The starting design is a 119-residue nanobody that finds no reliable modelled position on its target, a DUF4440 domain-containing protein from Micrococcales.

Target sequence: MRATIAVADYGRGMRESDTEPFRAIRDAELSLLTSETRRDATRTAALLADGFVEIGRSGRRWTAPEIVAALAEEPERPAPTTSDWLFNRVAADLVLVTYVIRSDGSESRHSSLWRTDGPVLVFHQGTVVAS

Starting nanobody: EVQLVESGGGLVQPGRSLTLSCAASGFTLSVLSEGWYRQAPGKQRELVAAIRGGSINYADSVKGRFTISRDNAKNSIYLQMNSLRPEDTALYYCARLFERPQIGPFVVWGQGTQVTVSS

All structures and binding outcomes here are computational estimates, and none has been measured. Residues are numbered sequentially along each chain, without an antibody scheme, and belong to the binder unless marked as the target's. Each variant is made from the template, the best design so far.

## Variant 1

How is predicted binding affected by Pro101→Leu with Ile103→Val, both in CDR3?

Negatively, so the starting design remains the template. One replacement frees the backbone from proline's ring, and the other shortens a hydrophobic side chain. Neither design can be placed reliably, so contacts cannot explain the loss.

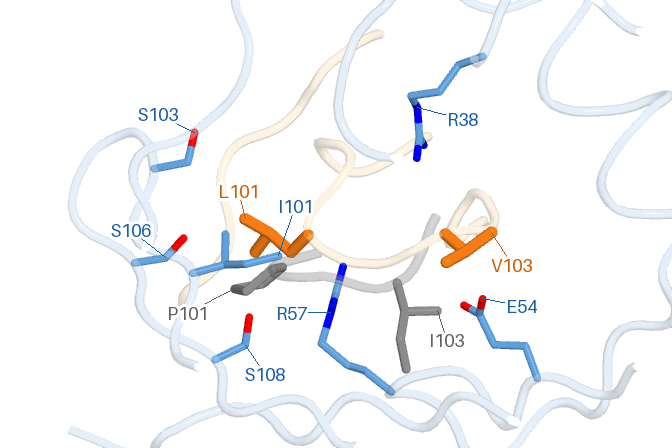
Pro101→Leu and Ile103→Val, with the old binder overlaid on the new pose (old side chains gray, new orange), near target Arg38, Glu54 and Arg57 (blue). Here and below, any dashes link polar atoms that lie close in one sampled model; a bond that most other predictions lack is treated as absent in the text.

## Variant 2

True or false: Phe27→Met in CDR1 with Ile103→Leu in CDR3 would cost some binding.

False; the design gains predicted binding and becomes the template. It now has a credible pose, with Leu103 against target Arg38 and Met27 just grazing target Glu73. Leucine can suit the hydrocarbon stretch of an arginine, but the replacements come together, so neither gets the credit alone.

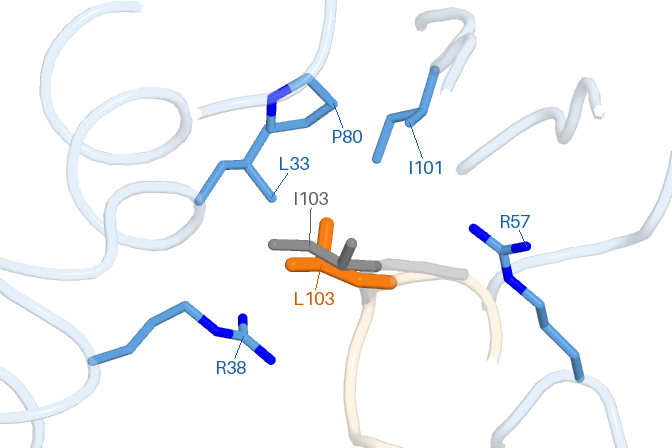
Ile103→Leu among target Leu33, Arg38, Arg57, Pro80 and Ile101.

## Variant 3

Does Phe106→Tyr in CDR3 leave the target more firmly bound?

Yes, more firmly in the model, and it is carried forward. Phenylalanine rests on target Pro75, while tyrosine also reaches target Glu74; a more polar residue may suit this charged loop. Elsewhere, Glu1 and Glu99 gain salt bridges to target Arg39 and Arg60, respectively, and the Leu29 backbone replaces Ser30 in hydrogen-bonding to that Arg60.

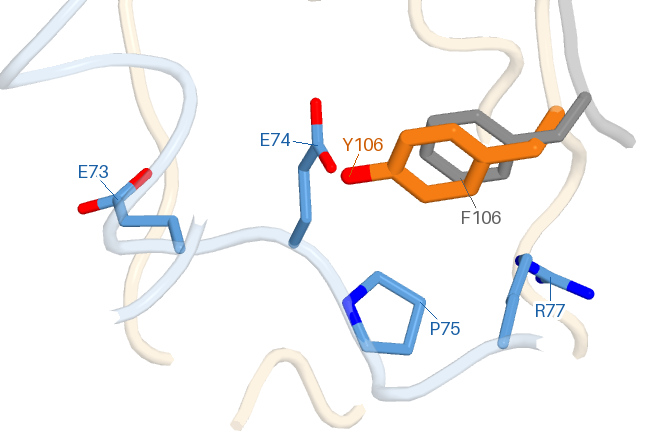
Phe106→Tyr beside target Glu73, Glu74, Pro75 and Arg77.

## Variant 4

Is predicted binding increased, decreased or unchanged by Glu99→Pro in CDR3?

Decreased, so Glu99 stays. Glutamate forms a salt bridge with target Arg60, hydrogen-bonds to target Ser58 and lies against target Trp62. Proline keeps only the tryptophan contact, and Leu29 also loses its backbone bond to the arginine. The missing polar interactions probably account for the decline.

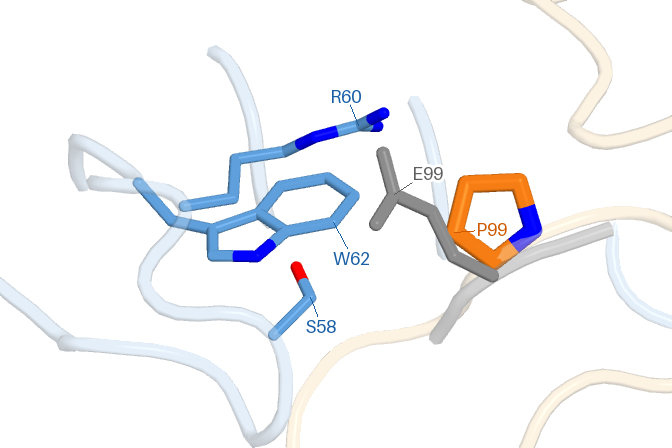
Glu99→Pro beside target Ser58, Arg60 and Trp62.

## Variant 5

Does Gln102→Leu in CDR3 represent an improvement in binding?

No, it is a predicted regression and is dropped. Glutamine hydrogen-bonds to target Arg38, with backbone bonds to target Glu54 and Arg57. Leucine touches target Leu32, Ile67 and His124 but keeps only the Glu54 bond. The pose shifts, and Glu1 loses its salt bridge. A purely hydrophobic side chain seems a poor match for this partly polar pocket.

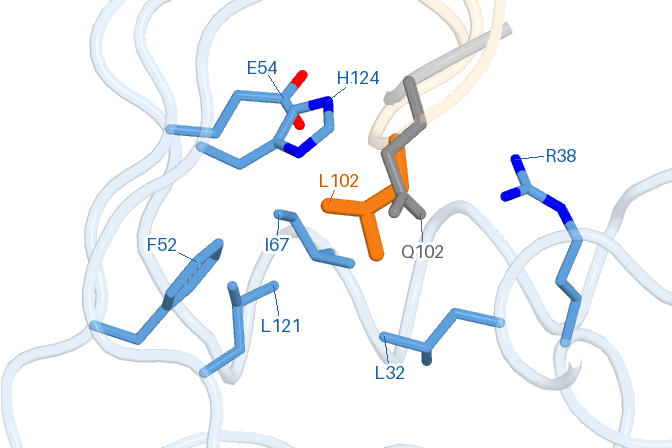
Gln102→Leu among target Leu32, Arg38, Glu54, Ile67 and His124.

## Variant 6

How does the Gln102→Trp variant bind compared with the template?

It is predicted to bind more tightly and becomes the template. Glutamine's bond to target Arg38 goes, as does the Glu1 salt bridge. Tryptophan, however, hydrogen-bonds to target Glu29 and His124 and makes backbone bonds to target Arg57 and His110. It also extends the packing from target Leu33 and His124 to target Leu32, Glu54, Ile67 and Leu121. Its broad ring and polar NH plausibly satisfy both aspects of the pocket.

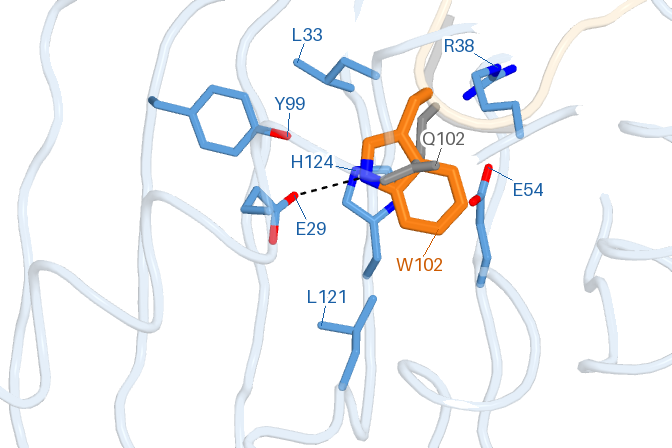
Gln102→Trp among target Glu29, Leu33, Glu54, Leu121 and His124.

## Variant 7

How is predicted binding affected by Pro101→Asp in CDR3?

Very negatively, so Pro101 stays. Proline nestles against target Trp62, Ile67 and Leu71 and makes a backbone hydrogen bond to target Arg38. With aspartate, no dependable pose emerges. A likely reason is the cost of placing a negative charge on a hydrophobic patch near target Glu54 while also loosening the loop.

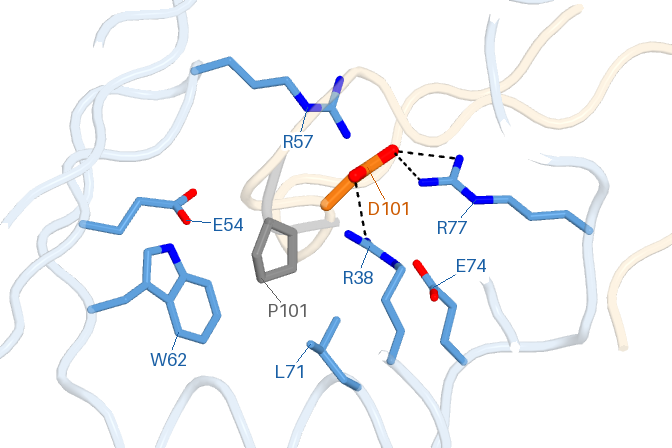
Pro101→Asp near target Arg38, Glu54, Trp62 and Leu71.

## Variant 8

True or false: Pro101→Leu with Trp102→Phe would cost some binding.

True, much of the predicted binding is lost, and the template stands. Both CDR3 positions remain hydrophobic, yet the binder can no longer be placed with confidence. Losing proline's rigidity, tryptophan's hydrogen bonds to target Glu29 and His124, or both could be responsible.

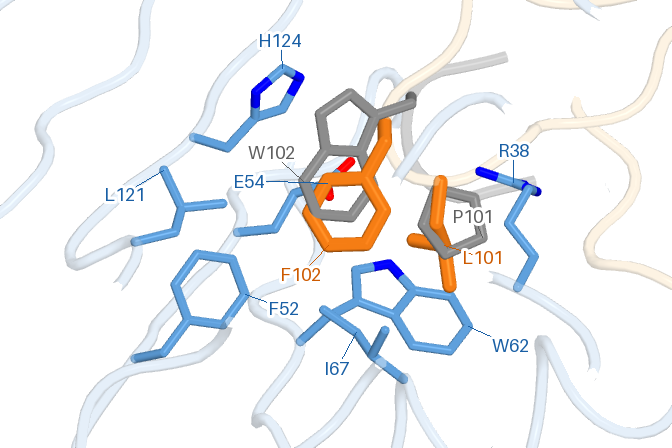
Pro101→Leu and Trp102→Phe near target Phe52, Trp62, Ile67 and His124.

## Variant 9

Does Gly26→His in CDR1 leave the target more firmly bound?

No, about as firmly in the model, so it is not kept. Glycine only brushes target Glu73, whereas histidine hydrogen-bonds to it. Thr28 takes over Met27's contact with that glutamate, and Ser30 leaves target Trp62, so gains and losses may cancel.

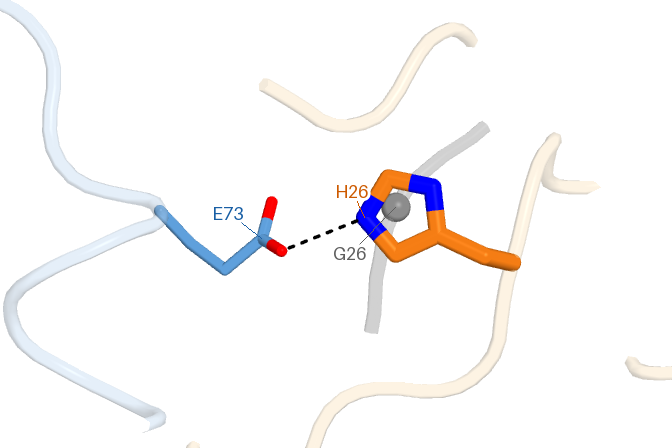
Gly26→His beside target Glu73.

## Variant 10

Is predicted binding increased, decreased or unchanged by Trp102→Thr?

Essentially unchanged, and Trp102 stays. Threonine gives up most of tryptophan's contacts but still touches target His124, and it bonds to target Glu54 through both side chain and backbone. Arg100 gains a salt bridge to target Glu74, though it also nears the like-charged target Arg38. Well-placed polar bonds can apparently make up for lost bulk.

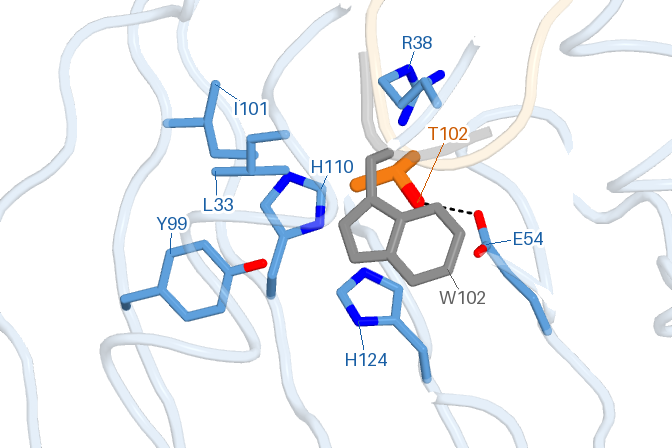
Trp102→Thr among target Leu33, Arg38, Glu54 and His124.

## Variant 11

Does Pro101→Gln with Gly104→Leu, both in CDR3, improve binding?

No, the prediction is a regression, and neither is kept. Gln101 retains most of proline's contacts but trades target Leu71 for target Glu54. Where glycine skims target Arg57, Leu104 meets target Ser103, Asp104 and Ser106. Meanwhile Glu99 loses its salt bridge and Leu103 leaves target Ile101. These losses may outweigh the new packing, and either replacement could be the cause.

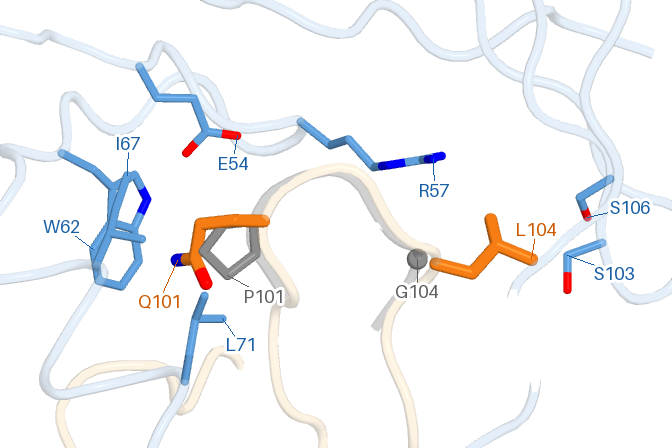
Pro101→Gln and Gly104→Leu near target Glu54, Trp62, Leu71, Ser103 and Ser106.

## Variant 12

How does the Pro101→Lys variant bind compared with the template?

It is predicted to bind more weakly and is set aside. Lysine preserves proline's contacts, adding a salt bridge to target Glu54 and a backbone bond to target Glu74. However, Glu99 loses its bonds to target Ser58 and Arg60 and approaches the like-charged target Glu54. The new ion pair seems to come at its neighbour's expense.

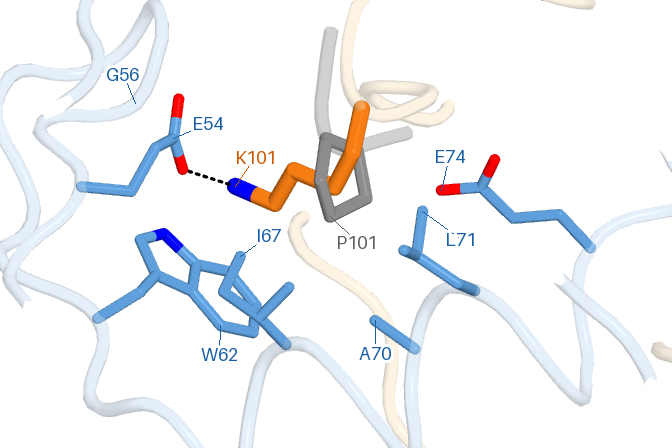
Pro101→Lys among target Glu54, Trp62, Ile67, Leu71 and Glu74.

## Variant 13

How is predicted binding affected by Met27→Ile in CDR1?

It isn't, really, and Met27 stays. Both side chains lie against target Ala69 and Glu73, although Ser30 loses its contact with target Trp62. This helix surface appears to accept a flexible or a branched hydrophobic residue equally well.

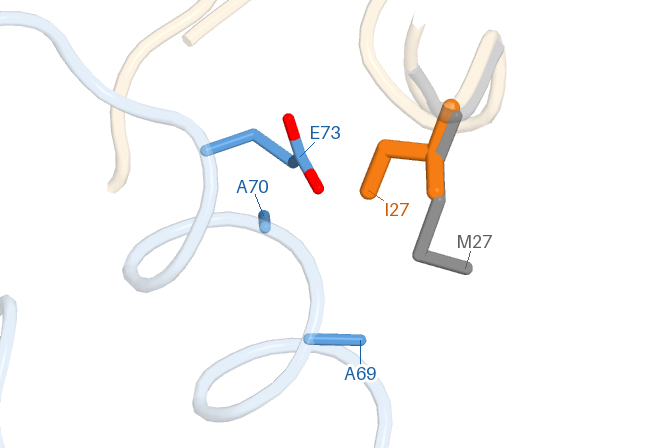
Met27→Ile beside target Ala69, Ala70 and Glu73.

## Variant 14

True or false: Leu29→Phe in CDR1 with Trp102→Leu in CDR3 would cost some binding.

True, predicted binding falls sharply, and the template stands. Leu29 makes a backbone bond to target Arg60 and touches target Trp62 and Glu66; in the shifted pose, Phe29 meets target Glu74 instead. Leu102 lacks tryptophan's bonds to target Glu29 and His124, and the Glu99 salt bridge disappears. Both loops are disturbed, so the loss cannot be assigned to one replacement.

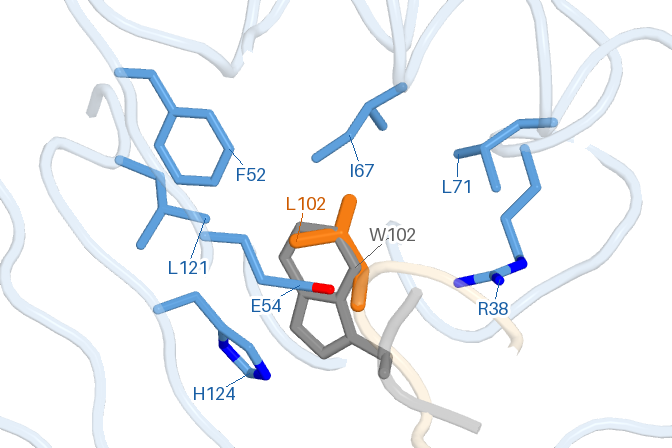
Trp102→Leu among target Phe52, Glu54, Ile67 and His124.

## Variant 15

Does Leu103→Gln in CDR3 leave the target more firmly bound?

No, less firmly in the model, so Leu103 stays. Leucine sits against target Arg38, Pro80 and Ile101. Glutamine keeps only the proline contact and adds a hydrogen bond to the backbone of target Leu33. That bond apparently does not repay the lost hydrophobic packing.

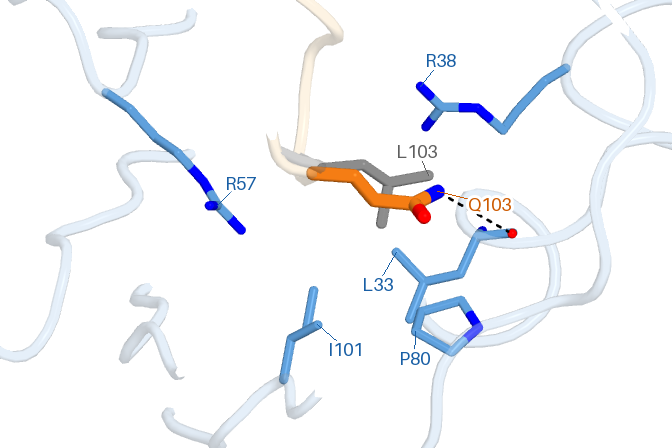
Leu103→Gln among target Leu33, Arg38, Pro80 and Ile101.

## Variant 16

Is predicted binding increased, decreased or unchanged by Ser30→Tyr in CDR1?

About unchanged, so Ser30 stays. Serine touches target Trp62, while tyrosine also spreads over target Arg60, Glu66 and Ala70. Leu29 loses its backbone bond to that arginine, which may offset the wider contact.

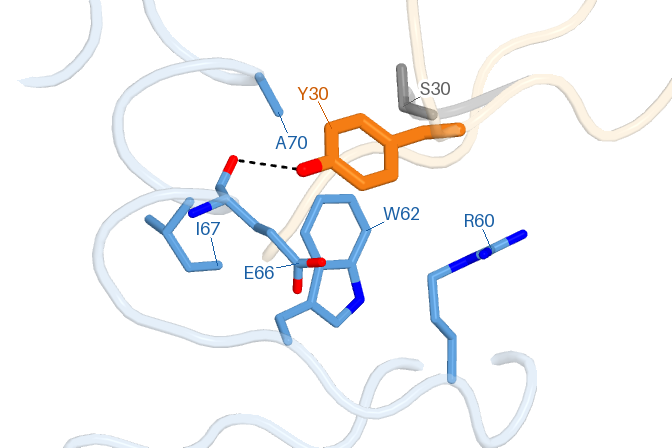
Ser30→Tyr beside target Arg60, Trp62, Glu66 and Ala70.

## Variant 17

Does Glu99→Lys in CDR3 represent an improvement in binding?

No, it is a predicted regression and is dropped. Lysine finds a salt bridge with target Glu54 but gives up glutamate's bonds to target Ser58 and Arg60. Pro101 and Ser30 also leave target Trp62, and Trp102 loses its backbone bond to target Arg57. As with proline here, the loop seems to sit less well without the acid.

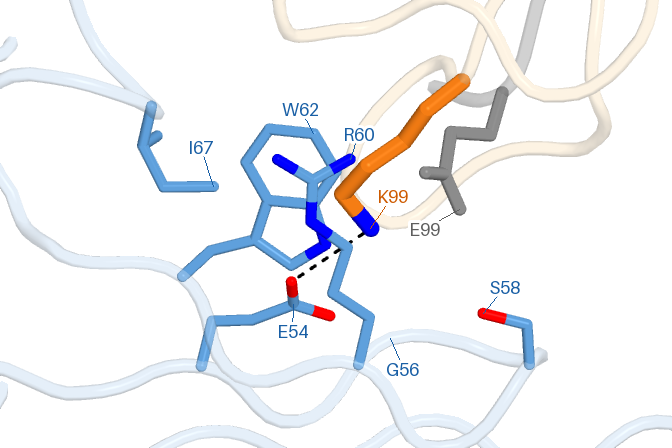
Glu99→Lys among target Glu54, Ser58, Arg60 and Trp62.

## Variant 18

How does the Tyr106→Asp variant bind compared with the template?

It is predicted to bind more tightly and is kept. Tyrosine leans on target Pro75, whereas aspartate forms a salt bridge with target Arg77, and Arg100 no longer crowds that positive charge. Phe98 now covers the proline, Glu1 regains its salt bridge to target Arg39, and Val2 bonds backbone to backbone with target Glu73. Better charge matching probably contributes to the gain.

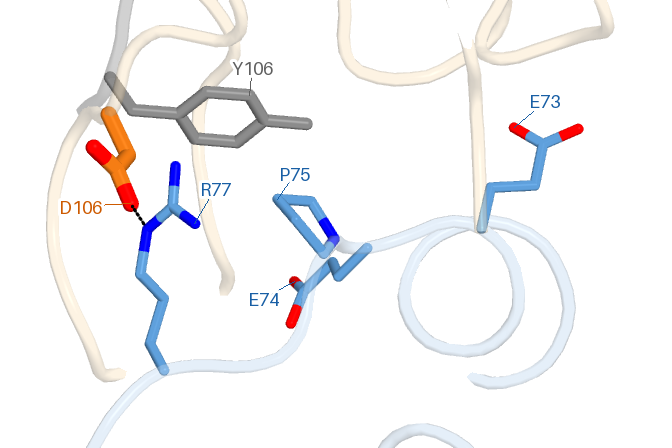
Tyr106→Asp beside target Glu73, Glu74, Pro75 and Arg77.

## What the target wants

The best design is variant 18, which differs from the start by Phe27→Met, Gln102→Trp, Ile103→Leu and Phe106→Asp. Its predicted binding is far better than the starting design's, and its interface is modelled with confidence.

Final sequence: EVQLVESGGGLVQPGRSLTLSCAASGMTLSVLSEGWYRQAPGKQRELVAAIRGGSINYADSVKGRFTISRDNAKNSIYLQMNSLRPEDTALYYCARLFERPWLGPDVVWGQGTQVTVSS

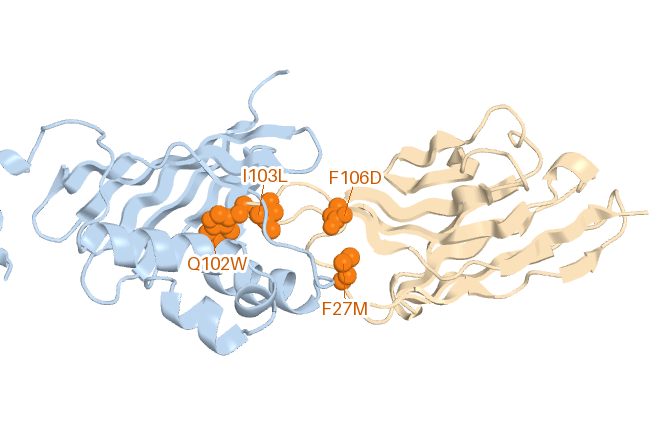
The final complex, with the target pale blue, the binder pale orange and side chains that differ from the start as orange spheres.

The predictions favor an interface carried by CDR3. They prefer acidic side chains at 99 and 106, facing target Arg60 and Arg77, proline at 101 against target Trp62, Ile67 and Leu71, and a hydrophobic leucine at 103 beside target Arg38 and Pro80. At 102 they favor a side chain that can hydrogen-bond to the pocket's glutamates: tryptophan does so while filling the space, and threonine does about as well.

CDR1 appears more tolerant, with the single replacements at 26, 27 and 30 making little difference. The predictions argue against replacing Pro101, especially with aspartate, against a purely hydrophobic residue at 102 or glutamine at 103, and against new contacts that pull Glu99 away from target Arg60.